The target was [ribosomal protein bS18]-alanine N-acetyltransferase from Eubacteriales, or possibly one domain of it, an enzyme that acetylates the amino terminus of a ribosomal protein. Its binding site spanned helices, strands and loops, with a mixture of charged, aromatic and aliphatic side chains.

Target sequence: MPLIRPMCLEDLTEITYWEPILFGLSAWSREDYEQEMTENPFSHYFIAEVDGRIAGYLGVYLAYEHAEILTLATIPDYQRQGIARSLLHHAFDLARQAGCQVMSLEVRQSNQRAIALYQSEGFARVAVRKNYYADHEHADLMIKEMRENG

Starting 72-residue minibinder: PIPPFKFDQFKSKEDVLDFAEKAIELAEKKGKSDFKKYLLKIKDKVEKTSDDVEILYLNYLIDIIVVILESQ

This is the structural model for those sequences.
């Protein structure tokens, strides 16, 4: 089981190495992360660790009744070990503790593996955001209603 | 996995305030008083901030809330 802890600025060297590998043109820069971590009072960033190593990371936005998954990543060597699901459950716990009624996310329509994960966790497609990504791929906007278990 | 926050859309403070007002009207029409209260707080934050990046974050949140309201 991963240890989940708050992200710190020292983590950004490794995270920004993985960003272009995992997200290509959608990758966040170090400056993007620094700005989010220091200037956005609604966003919260977490690291999943396995044996002291970064295995994945999560960014979540919590604002009153609404939560948003900003980023969710699993480092390739740690994929298919439940890291993304563990981070997602952490986001659910935070949203429930904050009293959020819904959680939303955007996902590339081509990312069938991520969409399947989100659907298995109670997210449903509600809209398409056309040309959302820099390469003009559409995003599915997905929502989960937060209840006693999610 | 979810993409990074999108920074390529220009939004002026005035445009975001207009959008917030329309979202508040939608929440009222839908009877979603909790969303209305939240949108009023977002609007107040837009009015008070001089940070263009913060305005983009707030506009993004308003947009998501509108999509959720329209799905209900």
């Amino acid at each position: 089981m991963p240890l989940i802890r708050p992200m710190c600025l020292e983590d950004l060297t490794e995270i920004t190495y993985w960003e272009p590998i995992l997200f290509g043109l959608s990758a966040w820069s170090r400056e993007d992360y620094e700005q989010e971590m220091t200037e956005n009072p609604f966003s919260h960033y977490f690291i999943a660790e396995v044996d002291g190593r970064i295995a994945g990371y999560l960014g979540v936005y919590l604002a009153y009744e609404h939560a948003e998954i900003l980023t969710l990543a699993t480092i390739p060597d740690y994929q298919r070990q439940g890291i993304a699901r563990s981070l997602l459950h952490h986001a659910f716990d935070l949203a429930r503790q904050a009293g959020c009624q819904v959680m939303s996310l955007e996902v590339r329509q081509s990312n069938q593996r991520a969409i399947a994960l989100y659907q298995s966790e109670g997210f449903a497609r509600v809209a398409v955001r056309k040309n959302y990504y820099a390469d003009h791929e559409h995003a599915d906007l997905m929502i989960k209603e937060m209840r006693e278990n999610g | 996995p979810i993409p990074p926050f999108k920074f390529d859309q220009f939004k002026s403070k005035e445009d975001v305030l207009d959008f917030a007002e329309k979202a508040i009207e939608l929440a009222e029409k839908k009877g979603k008083s909790d969303f209305k209260k939240y949108l009023l707080k977002i609007k107040d934050k837009v009015e008070k901030t001089s940070d263009d990046v913060e305005i983009l974050y707030l506009n993004y949140l308003i947009d998501i809330i509108v999509v959720i309201l329209e799905s209900q």

Every structure and effect described here was a model's prediction, and none was tested experimentally. The starting design, which the model could not dock reliably, was the first incumbent, the best design so far. Each mutant was made from the incumbent and compared with it.

## Mutant 1

D63→G, in the binder's third helix, left predicted affinity about the same. Neither version had a dependable placement on the target, so no contacts could explain the result. The substitution was dropped.

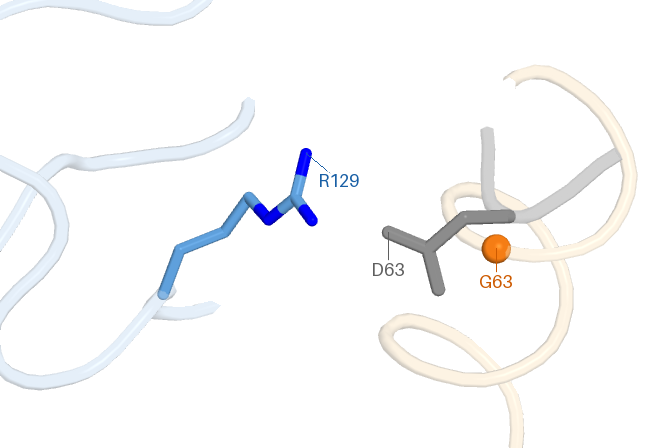
D63→G near target R129, with the old side chain gray, the new one orange and target residues blue. The close-ups each come from a single predicted structure, whose polar contacts are dashed; the text counts only contacts that most of the models share.

## Mutant 2

Together, P4→W, Y38→F and Y60→F had a neutral predicted effect. W4, in the binder's amino-terminal loop, lay against target Y61, F38 in the second helix grazed target E65, and F60 in the third met target E68. These contacts brought no advantage, and none of the substitutions was kept.

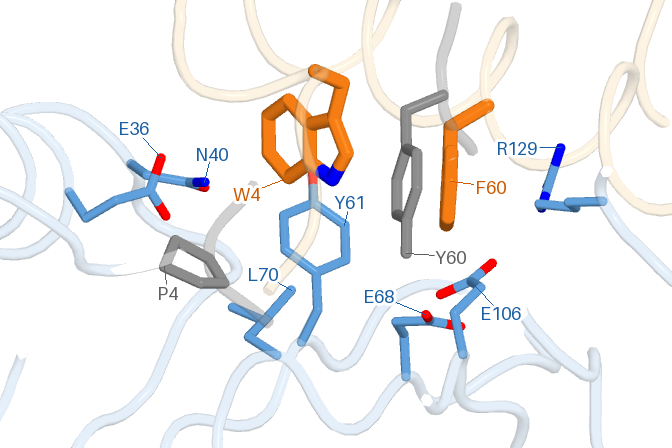
Y60→F and P4→W, with target E36, Y61 and E68.

## Mutant 3

F5→L was predicted to leave binding essentially unchanged. The smaller loop residue only brushed target Q35, E36 and Y61, and phenylalanine stayed.

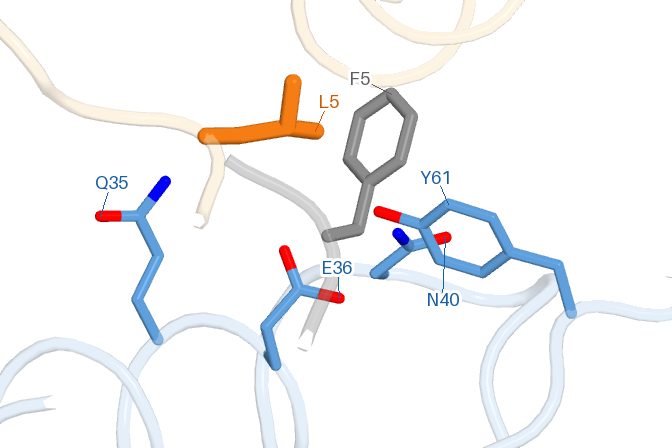
F5→L beside target Q35, E36 and Y61, with the old binder laid onto the new pose.

## Mutant 4

With P1→L, predicted affinity held about level. Leucine at the tip of the loop touched target F23 and A73, but this nonpolar contact was apparently insufficient. The incumbent stood.

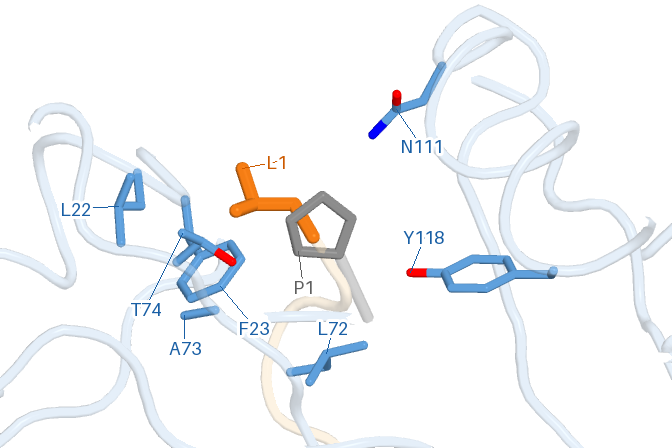
P1→L with target F23 and A73.

## Mutant 5

The predicted effect of I2→Y was also neutral. The tyrosine rested against target L70 and Y132, and its backbone hydrogen-bonded to that of L70. Such a bond needs no particular side chain, and the substitution was set aside.

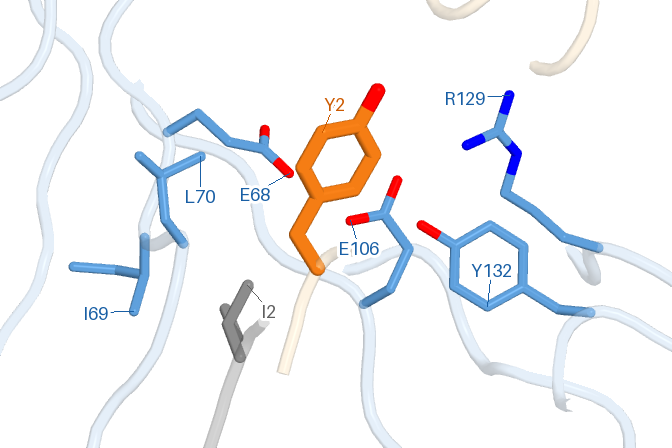
I2→Y with target L70 and Y132, the old binder laid onto the new pose.

## Mutant 6

P1→R and S71→D together were predicted to improve binding. Where the incumbent had lacked a settled position, R1 formed a salt bridge with target E19 and lay against target F23, W28 and T71. It hydrogen-bonded to T71 and the S26 backbone, while its own backbone bonded to target Y133 and the E106 backbone. D71, at the end of the third helix, touched target A127.

Arginine suits such surroundings, since its long stem can lie along aromatic rings while its charged tip donates hydrogen bonds. The substitutions could not be credited separately here, and both entered the new incumbent.

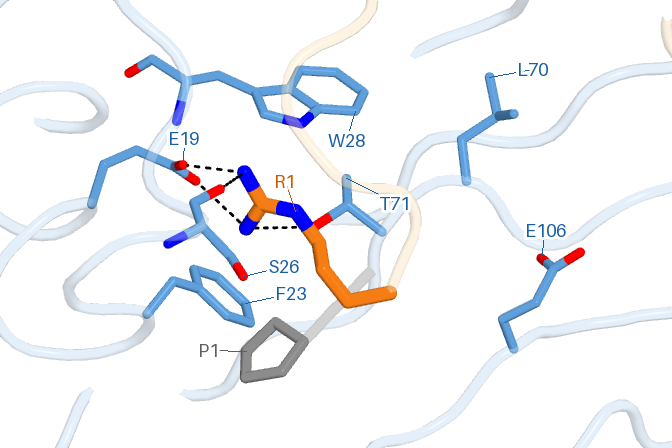
P1→R among target E19, F23, S26, W28 and T71, with the old binder laid onto the new pose.

## Mutant 7

Y57→M, in the third helix, increased predicted affinity greatly. The tyrosine had hydrogen-bonded to target E36 and N40 and leaned on N40 and Y61. Methionine gave up those side-chain bonds and settled against target F42 and Y61, keeping a backbone bond to Y61. Elsewhere, binder Y60 reached target Y61 and R1 shifted its packing from target T71 to S26, while binder I68 left target I143.

A flexible, nonpolar chain probably fitted this aromatic patch better than a rigid ring. M57 was carried forward.

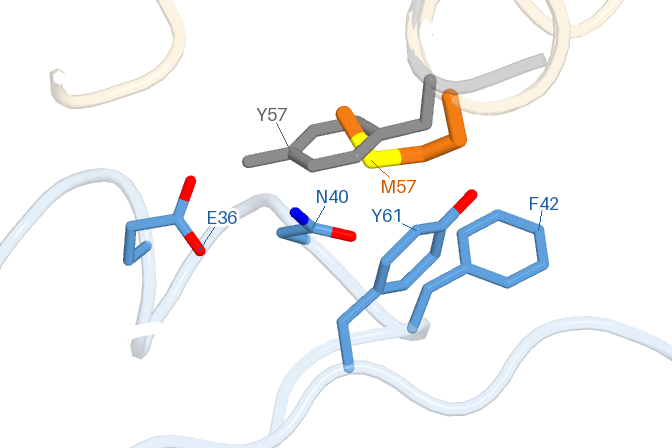
Y57→M with target E36, N40, F42 and Y61.

## Mutant 8

For E54→H, in the same helix, the predicted effect was positive. Histidine kept the glutamate's contact with target F42 but lost its hydrogen bond to target Y64. Binder K45 gained a salt bridge to target E65, and binder V53 met target P41 and F42, though some contacts disappeared, including the M57 backbone bond.

Removing a negative charge may have helped against this acid-rich site, as may placing a ring beside F42. This mutant became the incumbent.

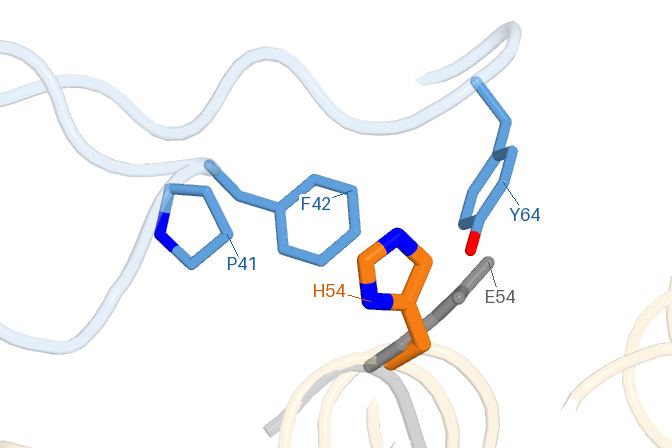
E54→H with target P41, F42 and Y64.

## Mutant 9

Combining K6→H with M57→S was predicted to impair binding severely. K6, in the loop, had only skimmed target D32, and histidine made no lasting contact. M57 had covered target F42, Y61 and A63, whereas serine retained only the F42 packing and hydrogen-bonded to Y61. The binder's K45 salt bridge also vanished.

Lost nonpolar surface at position 57 was a plausible cause, though it was not isolated. The pair was rejected.

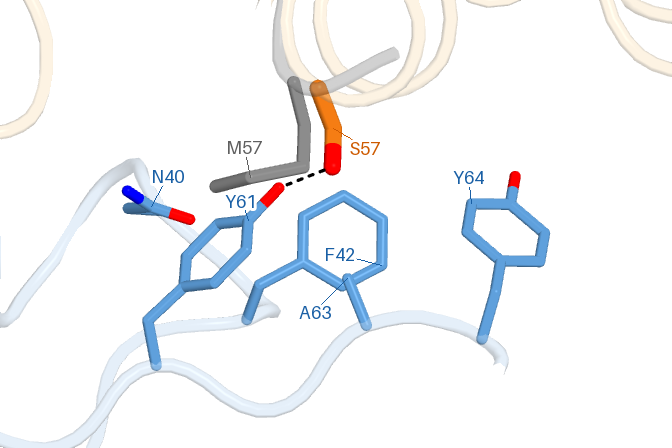
M57→S with target F42, Y61 and A63.

## Mutant 10

Predicted affinity decreased sharply with P4→F, F7→I and I68→V. In the incumbent's loop, P4 had sat against target W28 and D32, and F7 against target Q35, while I68 in the third helix had met target V126 and L141. The mutant could not be placed reliably, so the loss could not be traced to any one substitution. All were discarded.

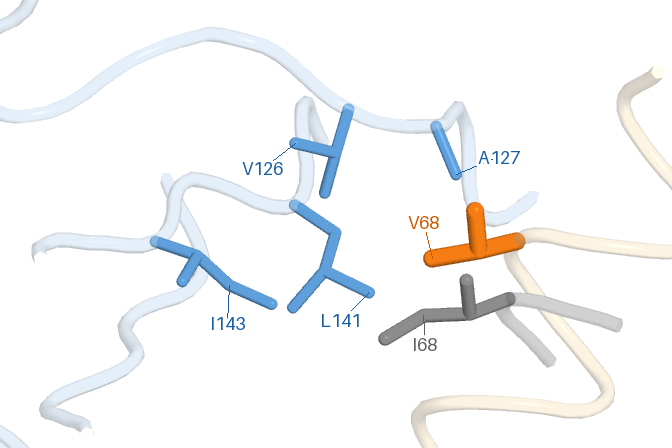
I68→V with target V126, L141 and I143.

## Mutant 11

Reverting R1→P had a negative predicted effect. Proline still lay among target F23, S26, W28 and T71, but the E19 salt bridge and all of arginine's hydrogen bonds were gone. This single substitution showed that arginine contributed in its own right, probably because packing alone left the pocket's polar groups unmatched. R1 stayed.

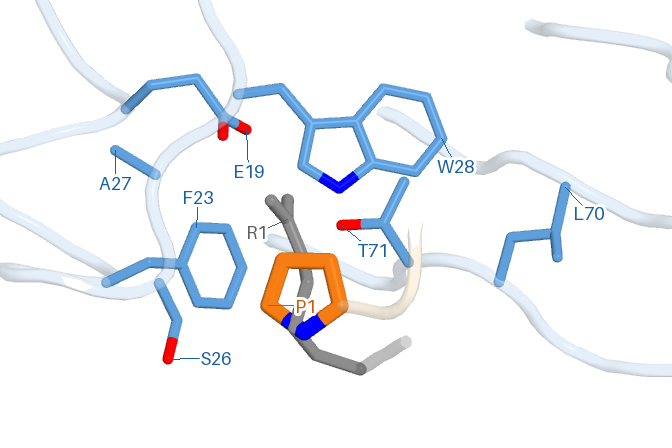
R1→P with target E19, F23, S26, W28 and T71.

## Mutant 12

P4→D with Y60→F was predicted to impair binding greatly, and the model no longer found a trustworthy arrangement. Aspartate put a negative charge where proline had touched target D32 and W28. Phenylalanine lacked the hydroxyl through which Y60 had bonded to target E68. Either could have mattered, and neither was retained.

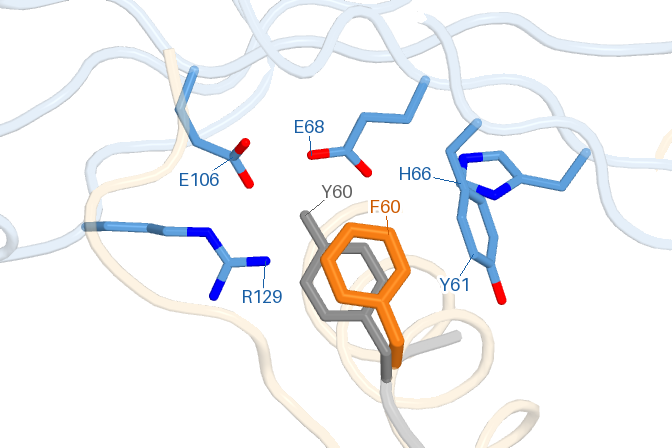
Y60→F with target Y61, H66 and E68.

## Mutant 13

R1→K and K45→E produced a large decrease in predicted affinity. Lysine preserved the salt bridge to target E19 and the aromatic packing, but lost the hydrogen bonds to target S26 and Y133. E45, in the second helix, hydrogen-bonded to target Y64 but forfeited the salt bridge to target E65, which binder K41 took up. Binder M57 also slipped off target F42 and A63.

Lysine's smaller bonding repertoire and the new acid near E65 were both possible causes. The incumbent remained.

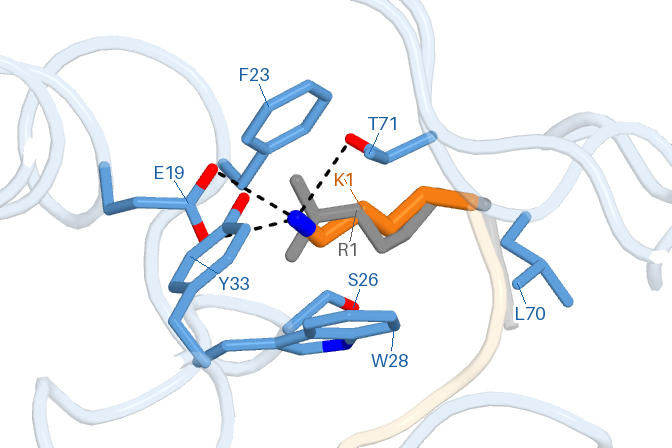
R1→K with target E19, F23, S26, W28 and T71.

## Mutant 14

The predicted effect of R1→Q with K45→P was strongly negative. No dependable binding geometry remained. The pair removed the charges that had paired with target E19 and E65, and proline may also have distorted the second helix. Their shares could not be separated, and both were dropped.

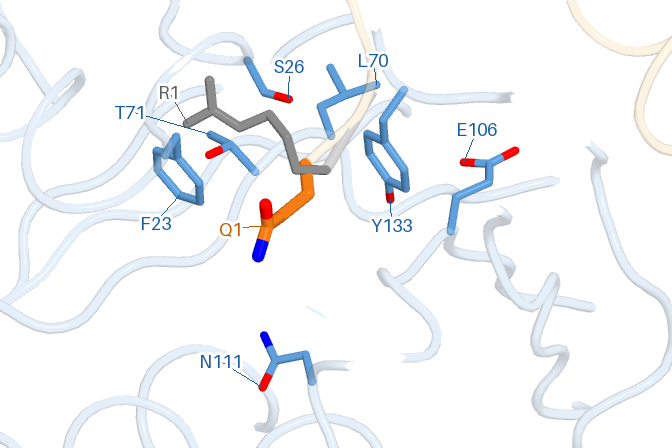
R1→Q with target F23, S26, T71 and E106.

## Mutant 15

On its own, P4→H decreased predicted affinity steeply. Proline's contacts with target W28 and D32 gave way to no persistent contact, and binder V53 lost target P41.

The compact proline ring probably both fitted the space and held the loop in shape. That agreed with the losses in the mutants carrying F4 or D4, while W4 had been tried only before there was a stable pose to disturb. Proline was kept.

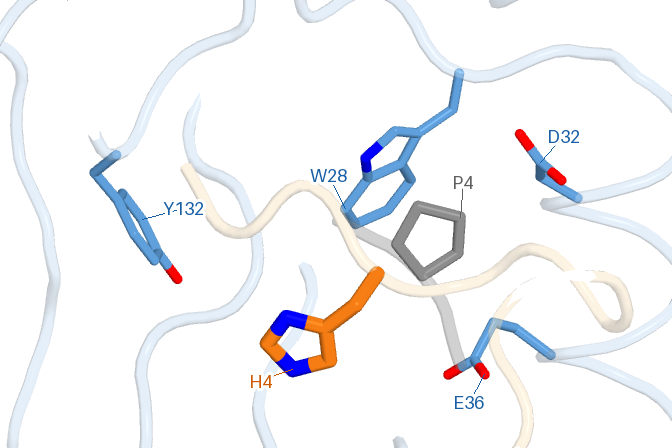
P4→H with target W28, D32 and E36.

## Mutant 16

R1→Y together with V53→A was predicted to impair binding. Tyrosine preserved the aromatic packing and much of the hydrogen bonding, but offered target E19 a neutral hydrogen bond in place of a salt bridge. In the third helix, valine had touched target N40, P41 and F42, whereas alanine reached only P41. Lost charge or lost packing could have been responsible, and the mutant was passed over.

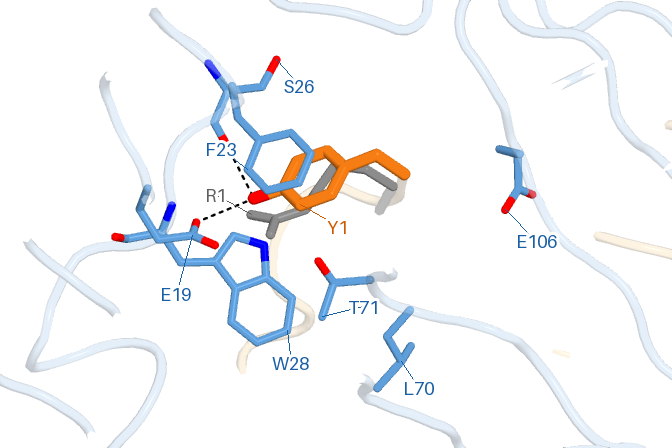
R1→Y with target E19, F23, S26 and W28.

## Mutant 17

With I2→S, F7→Y and Y60→H, predicted affinity increased. Serine gave up isoleucine's packing against target Y61 and E106 but hydrogen-bonded to target E68 and E106, keeping the backbone bonds to target W28 and L70. Y7 kept the contact with target Q35 and added hydrogen bonds to target E36 and N40. H60 preserved the bond to E68 and also leaned on Y61. Binder V53 lost target P41 and F42.

The new hydroxyls plausibly supplied partners for the target's carboxylates, although no substitution was tested alone. All three entered the incumbent.

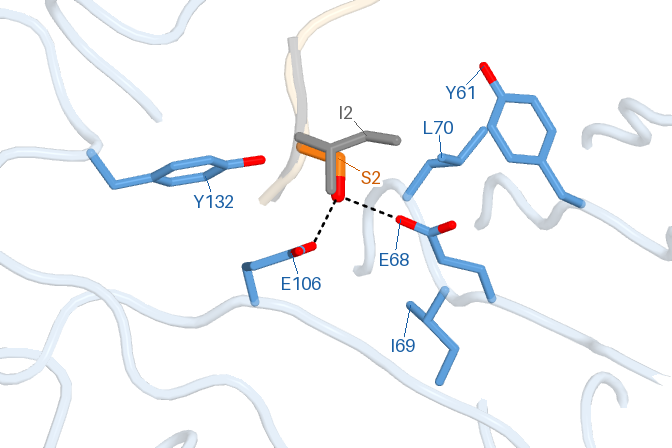
I2→S with target Y61, E68, L70 and E106.

## Mutant 18

Restoring the starting residues through R1→P and D71→S had a large negative predicted effect. Proline again kept the packing but lost the salt bridge and hydrogen bonds. Serine still touched target A127, but bonded to the backbone of target V126 where aspartate had bonded to that of V128.

The loss exceeded that from R1→P alone, hinting that D71 helped too, though the incumbent had changed in between. Neither reversion was kept.

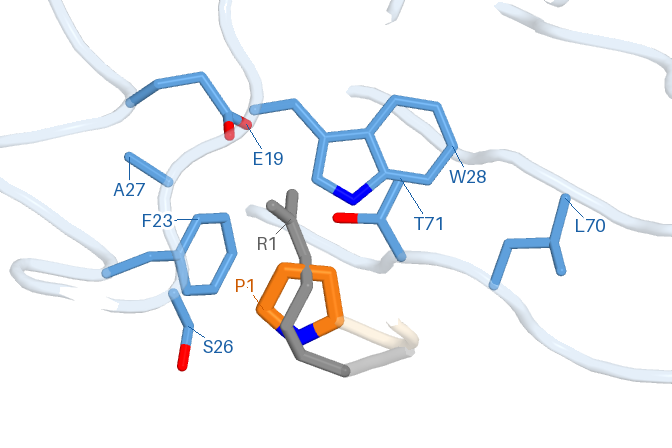
R1→P with target E19, F23, S26, W28 and T71.

## The final design

The best design overall was mutant 17, carrying P1→R, I2→S, F7→Y, E54→H, Y57→M, Y60→H and S71→D. Its modelled interface was confident, and its predicted affinity was far above that of the start.

Final sequence: RSPPFKYDQFKSKEDVLDFAEKAIELAEKKGKSDFKKYLLKIKDKVEKTSDDVHILMLNHLIDIIVVILEDQ

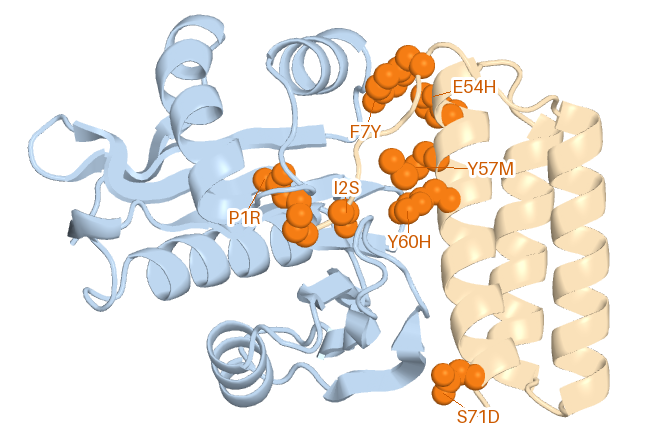
The final complex, with the target pale blue, the binder pale orange and side chains that differ from the start as orange spheres.

The predictions favored a binder whose amino-terminal loop and third helix carried most of the interface. In the loop, they favored arginine at position 1, reaching target E19 past F23 and W28, and proline at position 4 against target W28. Hydroxyls at positions 2 and 7 suited the target's glutamates, though they were supported only as a group with H60.

In the third helix, the predictions favored methionine at 57 against target F42 and Y61, histidine over glutamate at 54, and a hydrogen-bonding ring at 60 facing target E68. Binder L61, I64, V67 and I68 supplied nonpolar packing along target H66, V126 and L141. Salt bridges from binder K45 to target E65 and from binder D63 to target R129, along with binder D71's bond to the target backbone, completed the interface, though their individual worth was not established.

The clearest things to avoid, by these predictions, were losing R1, replacing P4 and leaving tyrosine at 57. With less certainty, they also argued against shrinking residue 57 to serine and against placing acids beside the target's own carboxylates.